The target is the ribosomal processing cysteine protease Prp from Eubacteriales: MITVNIFMSEDDKVIGLEVTGHADYSEFGSDIVCSAVSALTQTALLGLINVAKLDIKYCIDKGLLRFSIPHIEDRDVSLKASAIVDTMVMGLENISKNYSPYIRIVVKREV

The starting antibody Fv, with its heavy (HC) and light (LC) chains each numbered sequentially: VH: QVQLVQSGAEVKKPGASVKVSCKAFGYTFTRFYIHWVRQAPGQGLEWVGWIRNYDGETNYAQKFQGRVTMTRDTSISTAYMELSRLRSDDTAVYYCARSYLKFVLFDIWGQGTMVTVSS VL: DIQMTQSPSSVSASVGDRVTIACRASESVLPRLNWYQQRPGKAPQLLIYAAEELESGVPSRFSGSGSGTDFTLTINSLQPEDFATYYCQQNNNYTSTFGGGTKLEIK

Computed backbone of the complex, before any changes:
Amino acid sequence: MITVNIFMSEDDKVIGLEVTGHADYSEFGSDIVCSAVSALTQTALLGLINVAKLDIKYCIDKGLLRFSIPHIEDRDVSLKASAIVDTMVMGLENISKNYSPYIRIVVKREV
Amino acid sequence: QVQLVQSGAEVKKPGASVKVSCKAFGYTFTRFYIHWVRQAPGQGLEWVGWIRNYDGETNYAQKFQGRVTMTRDTSISTAYMELSRLRSDDTAVYYCARSYLKFVLFDIWGQGTMVTVSS
Amino acid sequence: DIQMTQSPSSVSASVGDRVTIACRASESVLPRLNWYQQRPGKAPQLLIYAAEELESGVPSRFSGSGSGTDFTLTINSLQPEDFATYYCQQNNNYTSTFGGGTKLEIK
Repeated sequence: MITVNIFMSEDDKVIGLEVTGHADYSEFGSDIVCSAVSALTQTALLGLINVAKLDIKYCIDKGLLRFSIPHIEDRDVSLKASAIVDTMVMGLENISKNYSPYIRIVVKREV
Repeated sequence: QVQLVQSGAEVKKPGASVKVSCKAFGYTFTRFYIHWVRQAPGQGLEWVGWIRNYDGETNYAQKFQGRVTMTRDTSISTAYMELSRLRSDDTAVYYCARSYLKFVLFDIWGQGTMVTVSS
Repeated sequence: DIQMTQSPSSVSASVGDRVTIACRASESVLPRLNWYQQRPGKAPQLLIYAAEELESGVPSRFSGSGSGTDFTLTINSLQPEDFATYYCQQNNNYTSTFGGGTKLEIK
């Protein structure tokens, strides 16, 4: 089971992502789901760093991807970050729809 | 604060139409879906459909196809549900609820709008 | 469409009791299974999402569990404010379906 935790602020901005766990229920299924999730989430991370030009704190390890999005004052940068993140989340939901036994999406609000 | 505020109670005769509004406060309206859920007196919850606020795309439960129309006005952050050819069994409280993704969770609900259909 | 069967339809219980409510889906819905509490005259409130995750501000006496088609909501040490109606909900692909509800009444 891959768990995708989406952290949202009180004003409904995505402020972090954490992907944990293992989809490996069988060797074939796990490789596809893990690869799709990794490609989508790491592409979003690259977009935040290199397209939105954000100083993103992140950790990548076996069975873990975590990153936090800092507060963004600049309106244009905020729009870029929101577009990148919202697209990533829509893609993750689509993967979850097609592979529901292997992936769970959880939305958590931060105080 | 994040909230959904609905229009007031309505009394209608059979065959009429009703249009319920749902105004959003405290968040970016176009980033969310609005779902409509109804509850007949003493009964359970029944999903009516959703609207994607960004572009107005809709999806309705099969039971309501042809009688329900969902719209929104992004300039005033307001969603609408119109139900036509009303019958007495359409008497219910109609709720709007938001969802960040179309099928994750309904985290904020409106207060409900009572629609009474009686002769 | 996915059918959601909820049982029991009503339960009488006392403060301090442990109550378990069951929800069965006609096909697998994990992870998109939620639980709502509805007090008389109020809109539903989200209790549990993704089968087992507590919404912010929900007391720890509430817990959700389940796999595939069979899900449970458990309330440990029932409190006076817990007397309400509880609904499970699935949100698959294109539609949403609620269970029939379980009315929890004070004995």

Every structure and outcome here is a computational prediction, with no assay behind it.

Q: HC L101, in CDR-H3, rests against the target's V89 and E93. Is the binder improved by HC L101N?

A: It appears not; predicted binding worsens, and the start remains the running best. The variant has no reliable pose to inspect, but a polar amide is probably a poor substitute for leucine beside a hydrophobic valine.

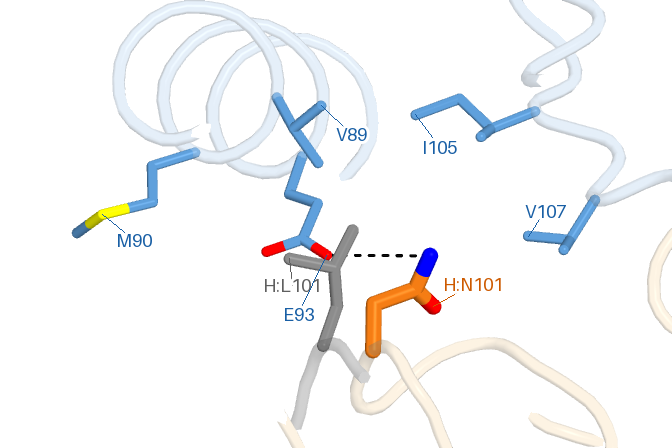
HC L101N near target V89, E93 and V107, with the old side chain gray, the new one orange and target residues blue. Throughout, dashed lines are the polar contacts of just the one model drawn; the text goes by what most predictions agree on, which may be fewer bonds.

Q: HC R31, in CDR-H1, forms a salt bridge with target D86 and a hydrogen bond to the backbone of target D12. Is HC R31H an upgrade over the running best?

A: No, it's a predicted downgrade. The new contacts are uncertain, but histidine is shorter and mostly neutral, so it likely cannot replace arginine between these acidic residues.

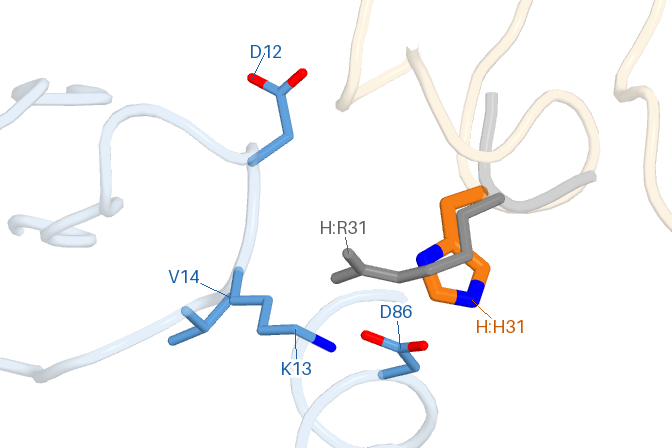
HC R31H with target D12 and D86.

Q: LC A50, in CDR-L2, sits against target R104. Might LC A50F be expected to bind more poorly?

A: Yes, poorer binding is expected. The complex cannot be placed with confidence; one possibility is that a phenyl ring crowds a space suited to a methyl group.

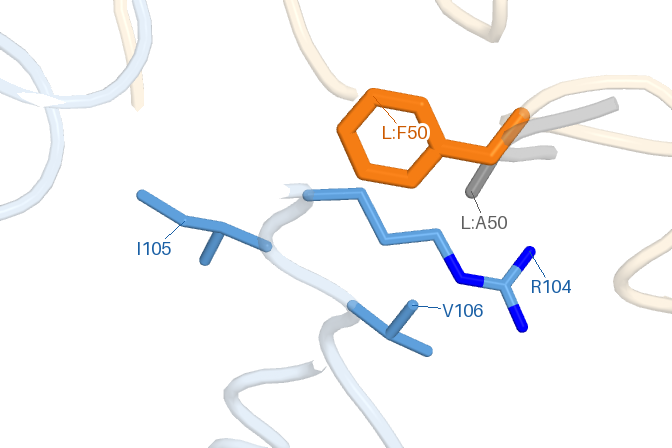
LC A50F beside target R104, I105 and V106.

Q: HC Y100, in CDR-H3, lies against target M8 and V89 and hydrogen-bonds to target D86. Does HC Y100R represent an improvement?

A: No, a predicted regression, with no dependable pose. Arginine could in principle pair with the aspartate, but the methionine and valine probably prefer an aromatic ring.

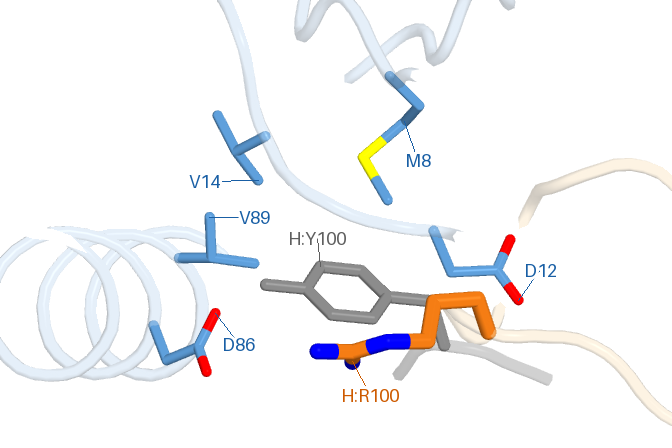
HC Y100R among target M8, D86 and V89.

Q: LC N93, in CDR-L3, touches target K97. Does binding survive LC N93F intact?

A: No, it is predicted to weaken. The geometry is unresolved, though a large nonpolar ring may be ill suited to this polar stretch of the target.

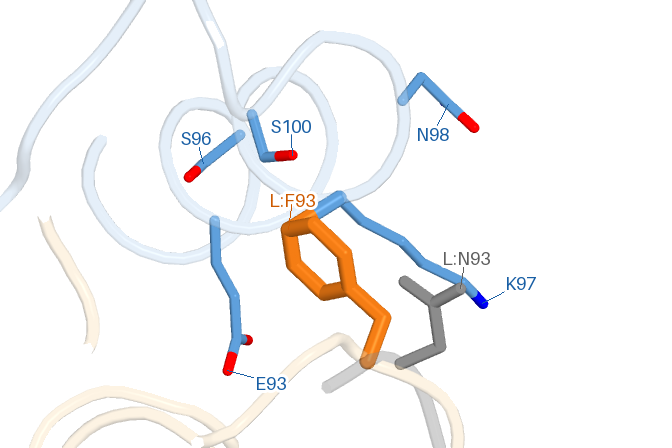
LC N93F near target S96, K97 and N98.

Q: LC P31, in CDR-L1, leans on target S100 and R104. Is the binder improved by LC P31Y?

A: It appears so: predicted binding improves, and this becomes the running best. Tyrosine keeps the R104 contact and hydrogen-bonds to the backbone of target I103 and I105. Proline has no hydrogen-bond donor, so engaging this strand plausibly explains the gain.

Other contacts shift too. LC L30 meets target S100, HC L105 meets target V107, and the LC A50 backbone bonds to target R104. Meanwhile, HC F103 loses its backbone bond to target E93, and LC Y49 leaves target V106.

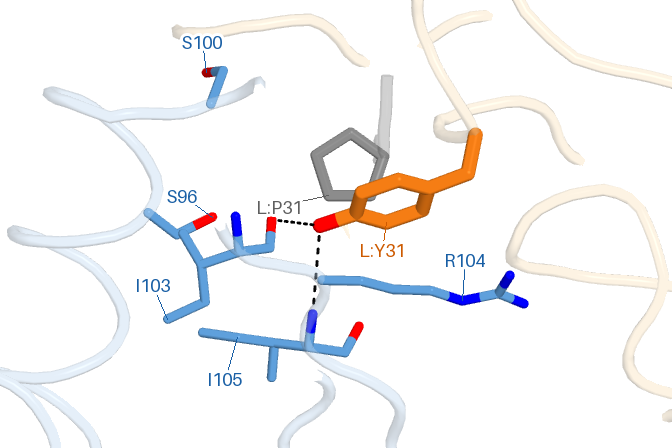
LC P31Y alongside target I103, R104 and I105.

Q: LC L30, also in CDR-L1, now rests on target S100. Is LC L30D an upgrade over the running best?

A: No, it's a sideways move in the prediction, so leucine stays. Aspartate keeps the contact and adds a hydrogen bond to the serine, a benefit perhaps offset by the cost of pulling water away from a charge.

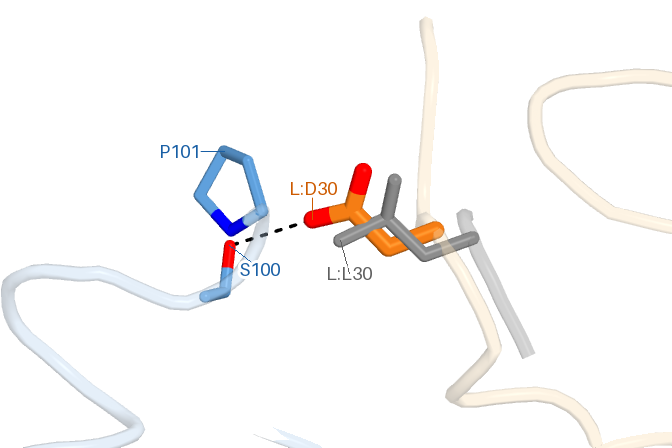
LC L30D with target S100 and P101.

Q: With LC Y31 in place, HC L101 still contacts target V89 and E93. Might HC L101N be expected to bind more poorly in this background?

A: Yes, far poorer binding is expected, again without a trustworthy pose. The light-chain gain apparently cannot cover for the loss of this hydrophobic side chain.

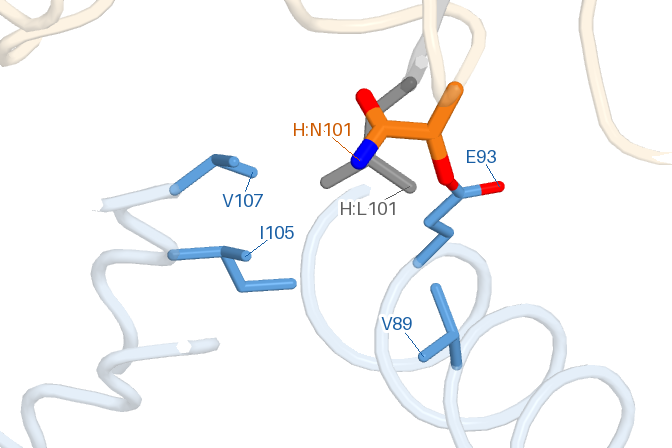
HC L101N among target V89, E93, I105 and V107.

Q: LC E52, in CDR-L2, makes a salt bridge with target R104. Does LC E52S represent an improvement?

A: No; predicted binding is neither better nor worse, and glutamate stays. Serine only grazes the arginine, suggesting that the bridge adds little, as is common when water competes for both charges.

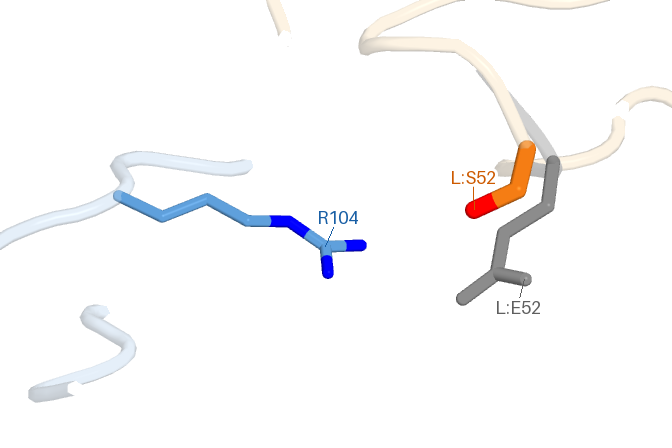
LC E52S beside target R104.

Q: HC D107, in CDR-H3, forms a salt bridge with target R109 but sits near the like-charged target D12. Does binding survive HC D107N intact?

A: Yes, it is predicted to stay intact, and the running best is unchanged. Asparagine makes only faint contact with R109. Removing the charge may give up attraction and repulsion in similar measure.

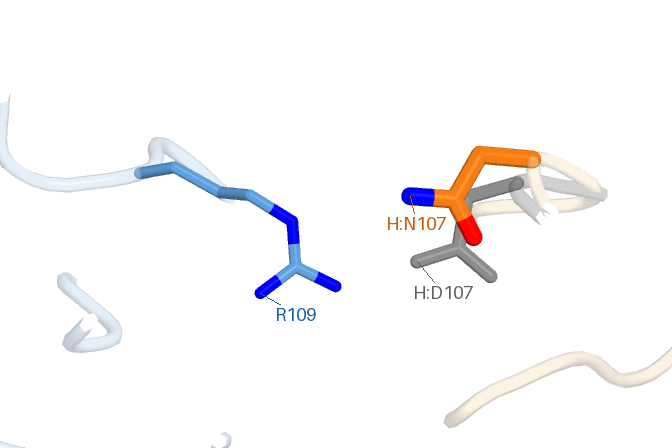
HC D107N beside target R109.

Q: LC Y31 lies against target R104 and bonds to the backbone of target I103 and I105. Is the binder improved by LC Y31E?

A: It appears not; predicted binding worsens sharply, and no reliable pose emerges. Glutamate complements arginine in charge, but it lacks both the ring and the hydrogen-bond donor that this site seems to favor.

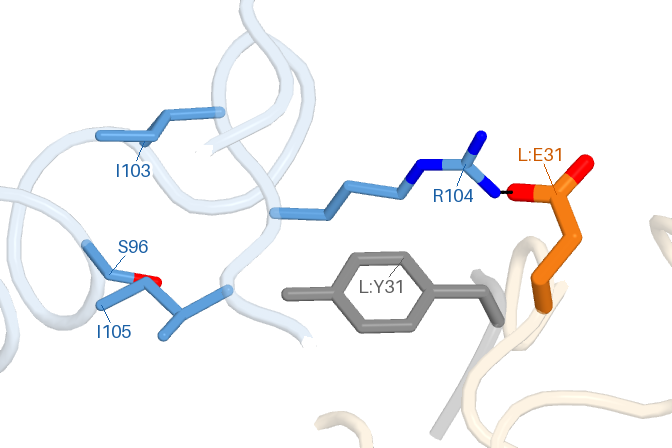
LC Y31E near target I103, R104 and I105.

Q: HC K102, in CDR-H3, presses against target E93 and hydrogen-bonds to it through its own backbone. Is HC K102A an upgrade over the running best?

A: Yes, it's a predicted upgrade, and it is carried forward. Alanine retains just the backbone bond. HC F103 now reaches target I105, LC A50 touches target V106, and LC Y94 bonds to the backbone of target E93. In exchange, HC L105 and LC Y49 lose their packing with target V107, as does LC E53 with target V106. Trimming the lysine may let the loops settle more comfortably.

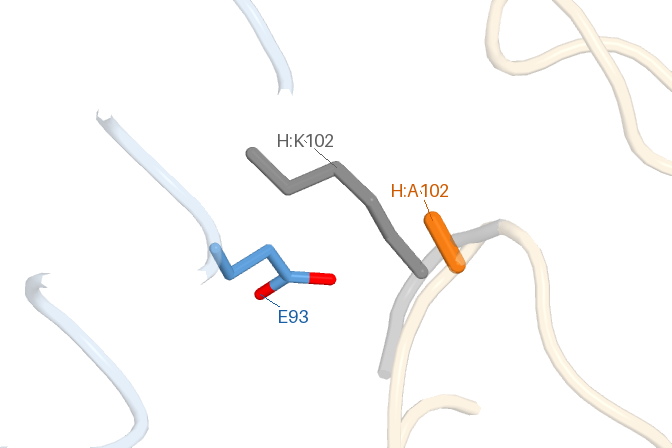
HC K102A with target E93.

Q: HC Y33, in CDR-H1, both touches and hydrogen-bonds to target E93. Might HC Y33V be expected to bind more poorly?

A: Yes, poorer binding is expected. Valine makes no lasting target contact, probably because it is short and has no hydroxyl. LC Y49 and E53 regain their contacts with target V107 and V106, evidently without making up the difference.

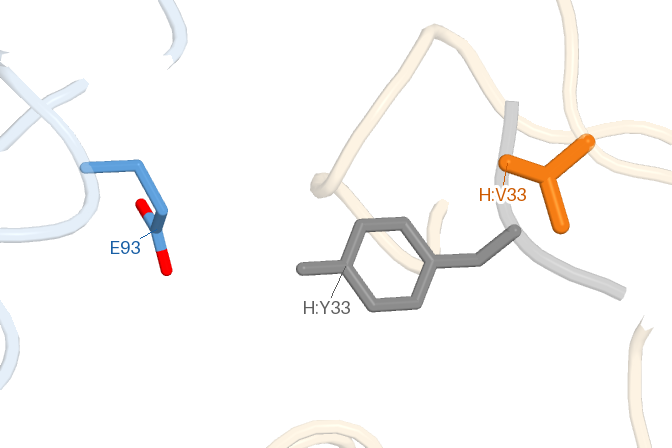
HC Y33V beside target E93.

Q: HC D107 still pairs with target R109, close to target D12. Does HC D107L represent an improvement?

A: No, the modelled result is a regression. Leucine lies against R109 with no salt bridge. HC L101 gains contact with target V89, while HC F103 and LC A50 let go of target S96 and V106. Since neutral asparagine is tolerated, the likely problem is nonpolar bulk among charged neighbors.

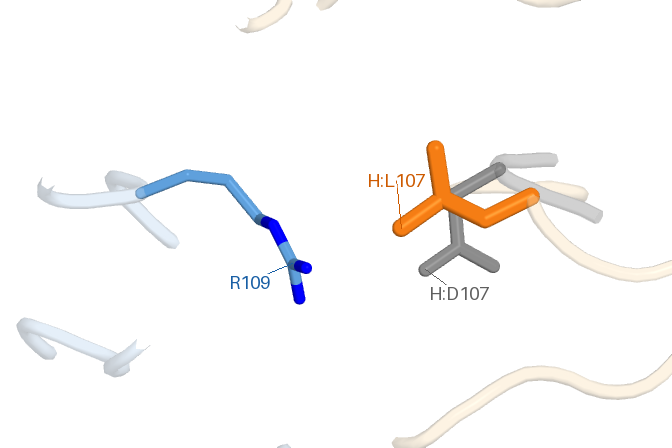
HC D107L with target R109.

Q: HC V104, in CDR-H3, sits against target V107. Does binding survive HC V104T intact?

A: Yes, and it is predicted to improve, so the mutation joins the running best. Threonine only brushes V107, but HC Y100 now packs there, while HC F103 loses contact with target E93. The benefit may come from this rearrangement, as threonine's own contacts do not explain it.

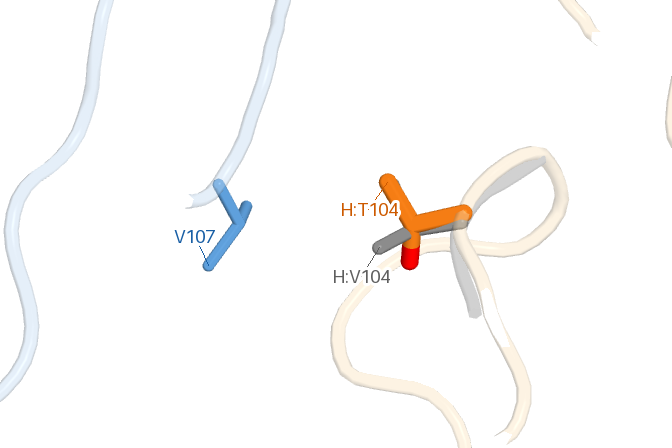
HC V104T beside target V107.

Q: HC D107 retains its bridge to target R109 and its proximity to target D12. Is the binder improved by HC D107Y?

A: It appears not; computed binding is far worse. Yet tyrosine hydrogen-bonds to both residues and rests on R109, and HC F103 regains target E93. These contacts do not account for the drop, although the asparagine, leucine and tyrosine variants together suggest a preference for a small polar side chain.

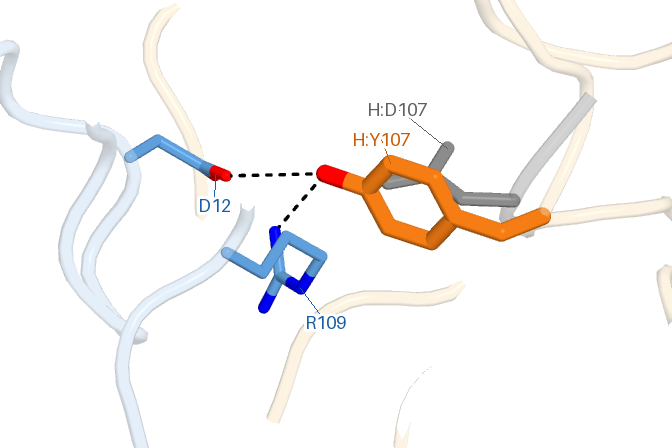
HC D107Y with target D12 and R109.

Q: HC L105, in CDR-H3, has only a glancing contact with target V107. Is HC L105G an upgrade over the running best?

A: Yes, it's a predicted upgrade, and it is kept. Glycine has no persistent target contact, but HC T104 now settles against target V107. HC F103 loses its contact with target S96, and LC R32 its hydrogen bond to that serine. Removing bulk or freeing the backbone may help the loop fit.

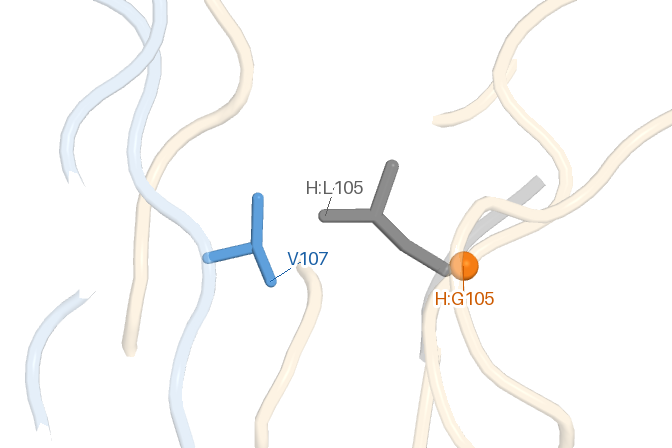
HC L105G near target V107.

The best design overall combines LC P31Y with HC K102A/V104T/L105G. Its interface is modelled with confidence, and its predicted binding is far better than the start's.

Its sequence: VH: QVQLVQSGAEVKKPGASVKVSCKAFGYTFTRFYIHWVRQAPGQGLEWVGWIRNYDGETNYAQKFQGRVTMTRDTSISTAYMELSRLRSDDTAVYYCARSYLAFTGFDIWGQGTMVTVSS VL: DIQMTQSPSSVSASVGDRVTIACRASESVLYRLNWYQQRPGKAPQLLIYAAEELESGVPSRFSGSGSGTDFTLTINSLQPEDFATYYCQQNNNYTSTFGGGTKLEIK

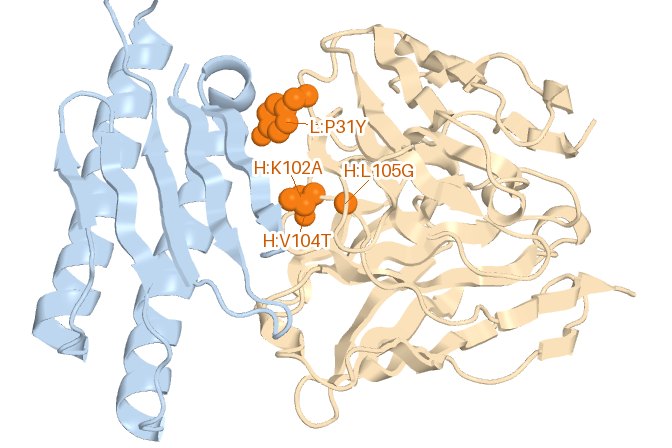
The final complex, with the target pale blue, the binder pale orange and side chains that differ from the start as orange spheres.

Against Prp, the predictions favor hydrophobic and aromatic side chains over target M8, V89 and V107, supplied by HC Y100 and L101. They also favor well-placed hydrogen-bond donors: tyrosine at LC 31 for the target strand around I105, tyrosine at HC 33 for target E93, and arginine at HC 31 to pair with target D86.

Around these anchors, modest side chains do better. That means alanine, threonine and glycine at HC 102, 104 and 105, and aspartate or asparagine at HC 107. LC 30 and 52 each tolerate the one substitution tried.

The changes to avoid, by these predictions, are a polar residue at HC 101, a charge in place of the tyrosine at HC 100 or LC 31, shorter side chains at HC 31 or 33, and bulky hydrophobic or aromatic groups at LC 50, LC 93 or HC 107.